Target, a MaoC-like domain-containing protein from Actinomycetes: MRKFTSAAEVEAASGEHLGESAWRTITQQQVDLFADATDDHQWIHVDPERAVAGPFGATIAHGYLSLAMLAAFSAEIIAIEGVRMSINYGLDRVRFLTPVRVGARVRSSADLLTATPGDAGLRICVRHTVEIDGEAKPALVAESLALLFW

Starting design, a 93-residue minibinder: RLVDKEKNLKKLKSKSNVEEAYEFLKDAASDIIDKLFDYAAAGKNYDDEIKEALEFIDEVISYLKEKYGSKGSEGISRYRALKNHVKRVFKKR

Co-folded model of the target and the binder:
Amino acid sequence: MRKFTSAAEVEAASGEHLGESAWRTITQQQVDLFADATDDHQWIHVDPERAVAGPFGATIAHGYLSLAMLAAFSAEIIAIEGVRMSINYGLDRVRFLTPVRVGARVRSSADLLTATPGDAGLRICVRHTVEIDGEAKPALVAESLALLFW
Amino acid sequence: RLVDKEKNLKKLKSKSNVEEAYEFLKDAASDIIDKLFDYAAAGKNYDDEIKEALEFIDEVISYLKEKYGSKGSEGISRYRALKNHVKRVFKKR
């Protein structure tokens, strides 16, 4: 975990690698819960018997499930002291590169792209590369935007 | 090719202000990242392509410093991070 004690310390780290989260196994139960939450029950996600004969050989996670996990990954990678409020400001570029089979292990490897002071706080952009254990290409690359206030 | 250095430098230099330059540079960096993993996965010798990408990144950083000074700082930071990322991926192969 990368720990920062001030906004100035975050600014000074602009352009640096932040580290990695722990590995997490993607489970069918997790995918089924996401399908229920989003009403996306396509057979490639929720029907293991059919998916075994399908293009991926197993069910796969929704791309948006993998993206949604960024919050959990970020919490394992970065800690910033004294932040009063952190606002999810959005995303810049997001690319889904490799399907994530149920049973696969994923983690984020993060880089701080920019840290820009504003009137009352700091805007940061973090590139998350969500790796799949044993795969050469990541599941996704996403640039997350946050506003930090002290 | 990870990036066409001459074509992309020409496009960068045609931008009217730092905001337009930065939007272009975000797209160009994302394109390099997209291709980086394809090249690393292929397992071939890409030394010339890596060299061109690193030269492009260095020239972008130099151009932003000279043209925009402190206003170019976000682009400079992003491209320093990109350089580190390119090196990290190809160091592992």
């Amino acid at each position: 975990m990368r720990k920062f004690t001030s906004a100035a310390e975050v600014e000074a780290a602009s352009g640096e690698h932040l580290g990695e989260s722990a590995w997490r196994t993607i489970t069918q139960q997790q995918v089924d819960l996401f399908a229920d939450a989003t009403d996306d029950h396509q057979w490639i996600h929720v029907d293991p018997e059919r998916a075994v004969a399908g293009p991926f050989g197993a069910t796969i996670a929704h791309g948006y499930l993998s993206l949604a996990m960024l919050a959990a990954f970020s919490a394992e990678i970065i800690a910033i002291e004294g932040v009063r409020m952190s606002i999810n400001y959005g995303l810049d570029r997001v690319r889904f590169l490799t399907p994530v089979r149920v049973g696969a292990r994923v983690r984020s490897s993060a880089d701080l792209l920019t840290a820009t002071p504003g009137d009352a706080g700091l805007r940061i952009c973090v590139r998350h590369t969500v790796e799949i254990d044993g795969e050469a290409k990541p599941a996704l690359v996403a640039e997350s935007l946050a506003l930090l206030f002290w | 090719r990870l990036v066409d250095k001459e074509k992309n430098l020409k496009k960068l230099k045609s931008k009217s202000n730092v905001e337009e330059a930065y939007e272009f540079l975000k797209d160009a960096a994302s394109d390099i990242i997209d291709k980086l993993f394809d090249y690393a996965a292929a397992g071939k010798n890409y030394d010339d392509e890596i060299k061109e990408a690193l030269e492009f990144i260095d020239e972008v950083i130099s151009y932003l410093k000279e043209k925009y000074g402190s206003k170019g700082s976000e682009g400079i930071s992003r491209y320093r991070a990109l350089k580190n990322h390119v090196k990290r991926v190809f160091k592992k192969r």

The site spans several target strands and their neighboring loops. It is rich in charge, including D92, R93, R95, D111, R127 and K137, with nonpolar patches at L113, P138 and V141. The binder meets it with helices 2 and 4. Every structure and outcome here is computed, not measured, so each verdict on binding is a prediction.

Each mutation is made in the binder and compared with the working design, the best one so far.

## Trial 1: R88M

Q: R88, on helix 4, rests against the target's H17 and forms a salt bridge with its D111. What does R88M do?

A: The variant ranks far worse, and no reliable binding pose emerges. Methionine is long but uncharged, so the lost pairing with D111 is a likely cause.

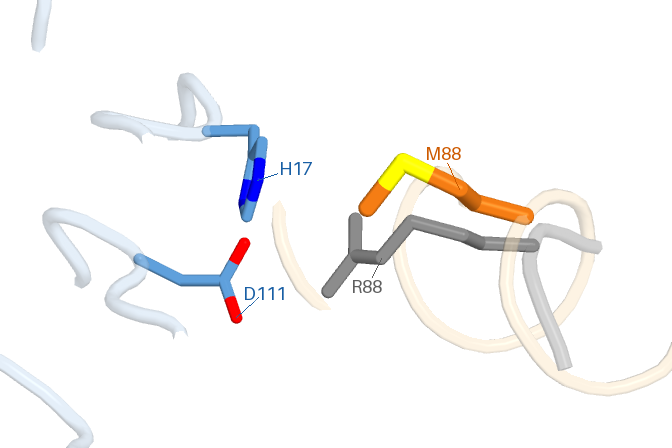
R88M laid onto the earlier pose near H17 and D111, with the old side chain gray, the new one orange and target residues blue. In every panel, a dashed line is a polar contact in that particular model; the text follows the consensus of the predictions, so the two can differ.

## Trial 2: S62E and H85Y

Q: S62, on helix 3, has no lasting target contact, while H85, on helix 4, packs against and hydrogen-bonds to the target's R127. How do S62E and H85Y fare together?

A: The predicted effect is positive, and both enter the working design. Y85 still lies against R127 but now hydrogen-bonds to the target's T129, while E62 stays clear of the interface. Tyrosine's longer reach may explain the gain, though neither mutation is tested alone.

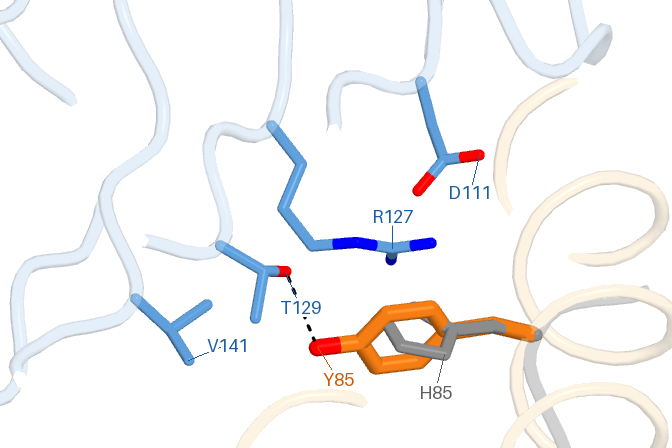
H85Y beside the target's D111, R127, T129 and V141.

## Trial 3: R88I

Q: R88 retains its contacts with the target's H17 and D111, and now sits near the target's positive R127. What about R88I?

A: Predicted affinity is much lower, with no dependable pose. Any relief from repulsion seems outweighed by losing the salt bridge.

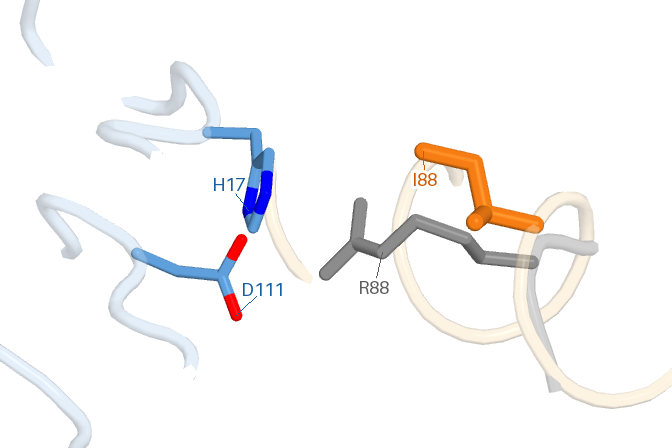
R88I laid onto the earlier pose near the target's H17 and D111.

## Trial 4: D38N and Y85F

Q: D38, on helix 2, pairs with the target's K137, and Y85 touches its R127 and T129. What follows from D38N with Y85F?

A: The pair ranks far lower and yields no convincing complex. Asparagine removes the charge facing K137, and phenylalanine removes the hydroxyl facing T129. Either loss, or both, could be responsible.

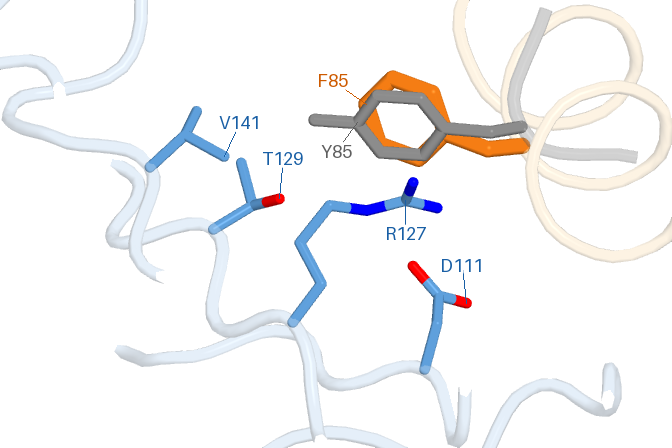
Y85F beside the target's D111, R127, T129 and V141.

## Trial 5: E74T

Q: E74, on helix 4, lies against the target's T114 and T116, hydrogen-bonding to T116 and forming a salt bridge with R123. How does E74T compare?

A: It is predicted to be very harmful, leaving the binder's placement uncertain. Threonine is neutral and probably too short to maintain these contacts.

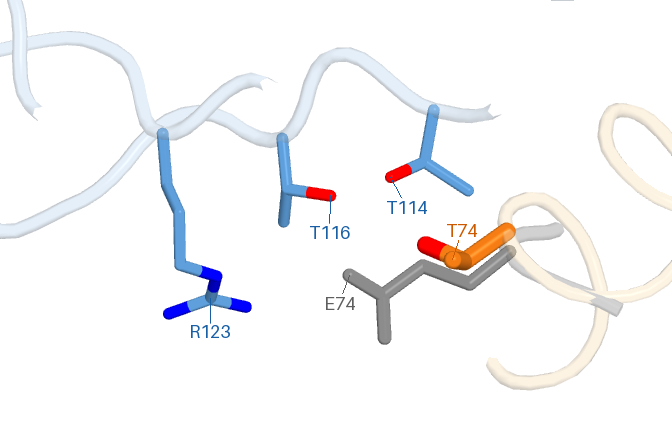
E74T laid onto the earlier pose near the target's T114, T116 and R123.

## Trial 6: I33K

Q: I33, on helix 2, nestles against the target's R127 and V141. What happens with I33K?

A: The predicted effect is strongly negative, and no trustworthy pose is found. Lysine would put a positive charge beside R127 and give up isoleucine's branched nonpolar surface, probably a poor trade.

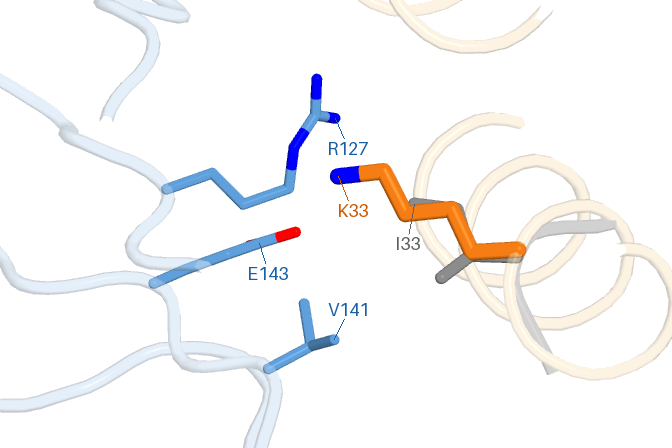
I33K laid onto the earlier pose near the target's R127, V141 and E143.

## Trial 7: R80N and R88Q

Q: R80, on helix 4, only grazes the target's G15, while R88 engages its H17 and D111. Where do R80N and R88Q leave the design?

A: It ranks far worse, without a settled pose. Glutamine can hydrogen-bond but cannot form a salt bridge, which fits the other R88 results. R80N may also contribute.

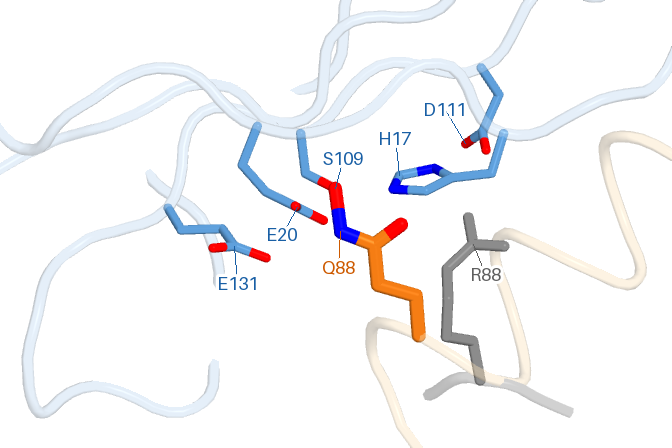
R88Q with the target's H17, E20, S109, D111 and E131.

## Trial 8: I33V

Q: Back at I33, which touches the target's R127 and V141, what does I33V do?

A: Predicted affinity is far lower, and the pose becomes unreliable. Valine is nonpolar and just one carbon smaller. Together with I33K, this suggests that the spot needs isoleucine's particular size and shape.

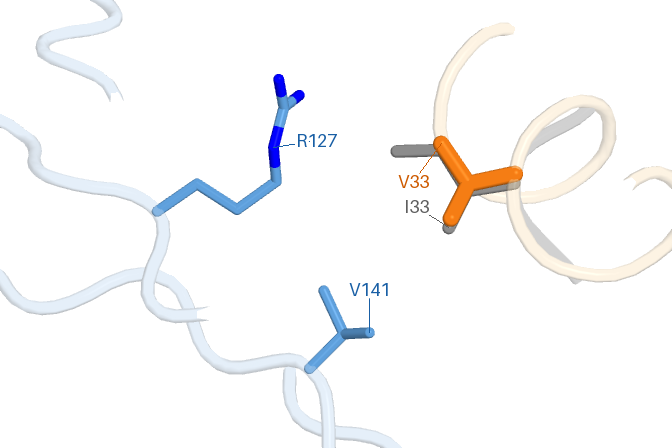
I33V laid onto the earlier pose near the target's R127 and V141.

## Trial 9: S30E and S77R

Q: S30, on helix 2, brushes the target's R93 and R95. S77, on helix 4, hydrogen-bonds to the target's S14 and the backbone of G15 and L113. What comes of S30E with S77R?

A: The combination ranks much lower, with no credible pose. Arginine may be too bulky for serine's place against the backbone, but the effect of S30E cannot be separated out.

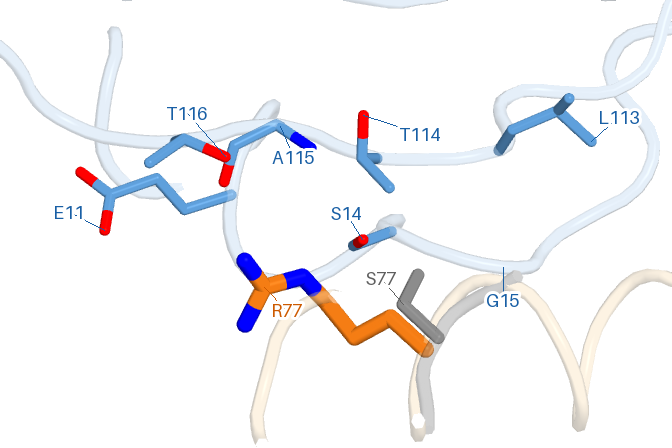
S77R laid onto the earlier pose near the target's S14, G15, L113 and their neighbors.

## Trial 10: F37Y

Q: F37, on helix 2, sits against the target's P138. What is the effect of F37Y?

A: The mutation is predicted to be helpful and joins the working design. Y37 covers the target's K137 as well as P138, and this broader packing plausibly helps. Elsewhere, the binder's E23 gains a backbone hydrogen bond to the target's R93 and D31 pairs with its R95, while S77 loses its bond to the target's G15.

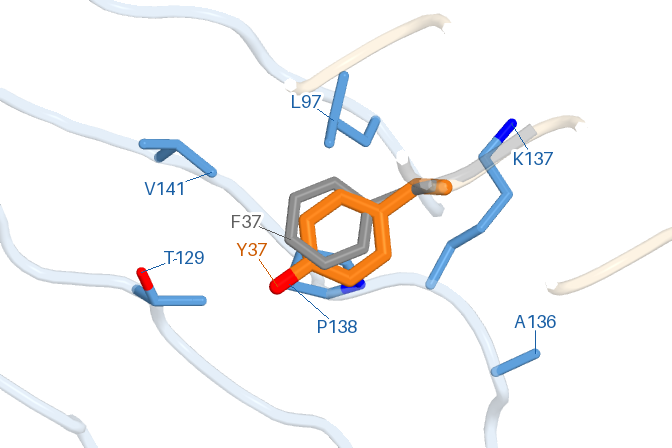
F37Y among the target's L97, T129, A136, K137, P138 and V141.

## Trial 11: A81M

Q: A81, on helix 4, fits against the target's G15 and L113. How does A81M fare?

A: It ranks worse. M81 additionally reaches the target's E16 and D111, and helix 2 picks up some contacts, but E74 lets go of the target's T116 and D31 loses its salt bridge to R95. The larger side chain may shift how the binder sits.

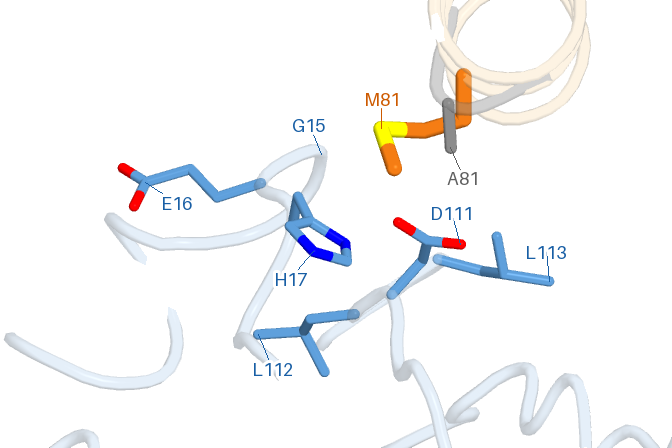
A81M with the target's G15, E16, H17, D111, L112 and L113.

## Trial 12: A81E

Q: With A81 still against the target's G15 and L113, what does A81E do?

A: The predicted effect is sharply negative. E81 keeps that packing and forms a salt bridge with the target's R127, but also approaches its negative D111. Repulsion, on top of added bulk, may explain why glutamate fares worse than methionine.

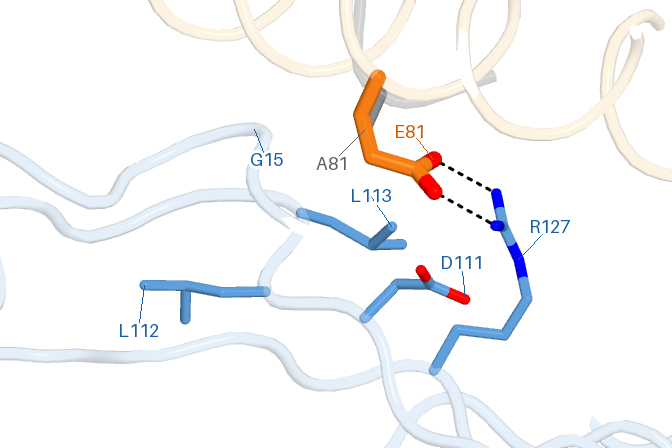
A81E with the target's G15, D111, L112, L113 and R127.

## Trial 13: Y37E

Q: Y37 lies across the target's K137 and P138. What changes with Y37E?

A: The design ranks far lower. E37 touches P138 but makes no salt bridge with K137. The binder's D31 and Y85 also lose their bonds to the target's R95 and T129, respectively. The aromatic ring seems to provide packing that glutamate cannot.

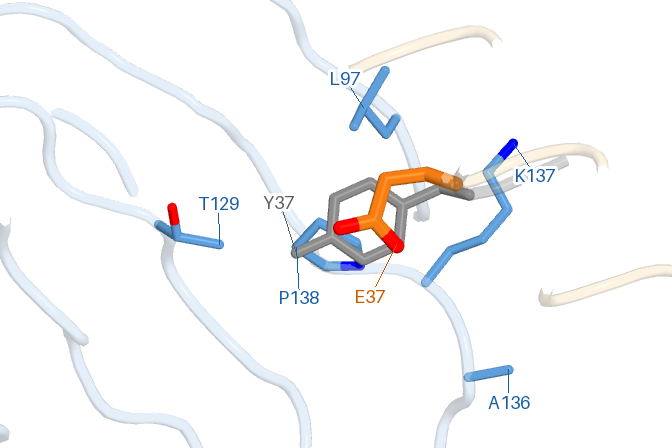
Y37E near the target's L97, T129, A136, K137 and P138.

## Trial 14: A40K

Q: A40, on helix 2, makes no consistent contact with the target. How does A40K rank?

A: It ranks higher and is carried into the working design. K40 only skims the target's A136, so the contacts do not explain the gain.

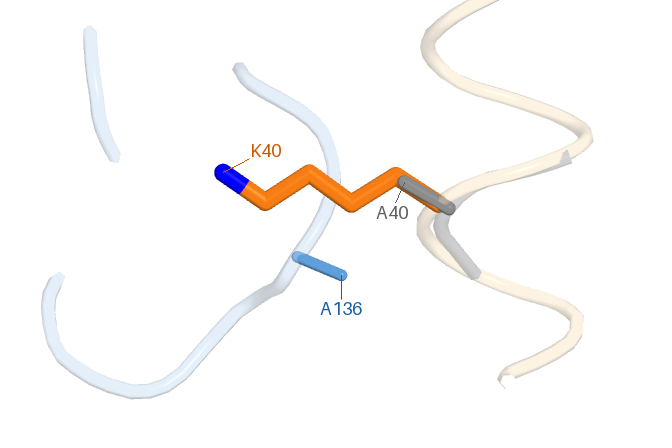
A40K near the target's A136.

## Trial 15: Y22R and Y37R

Q: On helix 2, Y22 lightly touches the target's T114, and Y37 rests on its K137 and P138. What do Y22R and Y37R do together?

A: They are predicted to be very harmful, and no clear pose remains. R37 would replace the ring with a positive charge beside K137, a plausible problem, though Y22R may share the blame.

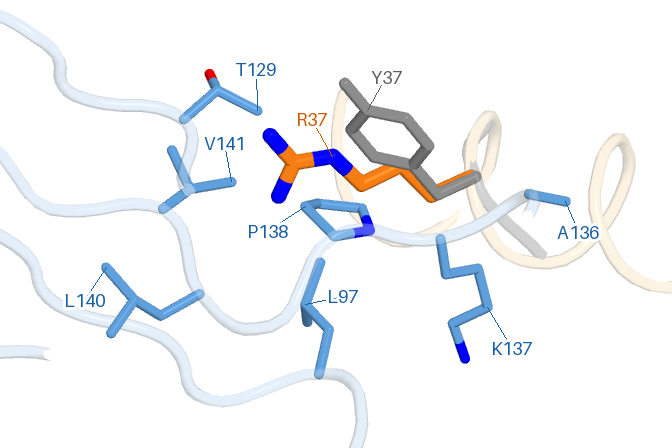
Y37R laid onto the earlier pose near the target's K137, P138 and their neighbors.

## The overall best

The best design comes from trial 14 and carries F37Y, A40K, S62E and H85Y. It ranks far better than the start, and its interface is predicted with confidence.

Final sequence: RLVDKEKNLKKLKSKSNVEEAYEFLKDAASDIIDKLYDYKAAGKNYDDEIKEALEFIDEVIEYLKEKYGSKGSEGISRYRALKNYVKRVFKKR

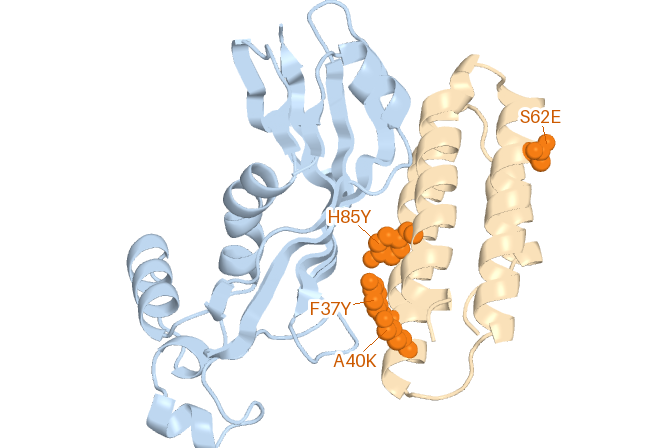
The final complex, with the target pale blue, the binder pale orange and side chains that differ from the start as orange spheres.

## What this target wants

On helix 2, the predictions favor isoleucine at 33 against the target's R127 and an aromatic ring at 37, preferably tyrosine, over its K137 and P138. Lysine at 40 is favored for unclear reasons. The binder's acidic E23, D27, D31, D34 and D38 pair with the target's R93, R95 and K137, though none is tested alone.

On helix 4, they favor glutamate at 74 against the target's T114 and T116, a small alanine at 81 by its G15 and L113, and arginine at 88 for its H17 and D111. Serine at 77 and tyrosine at 85 supply modelled hydrogen bonds, but the evidence for both comes from paired mutations. The binder's K26 and R78, left unchanged throughout, pair with the target's D92.

The predictions argue against removing the charge at 88, shortening 33 or 74, enlarging 81, and placing charged side chains at 33 or 37.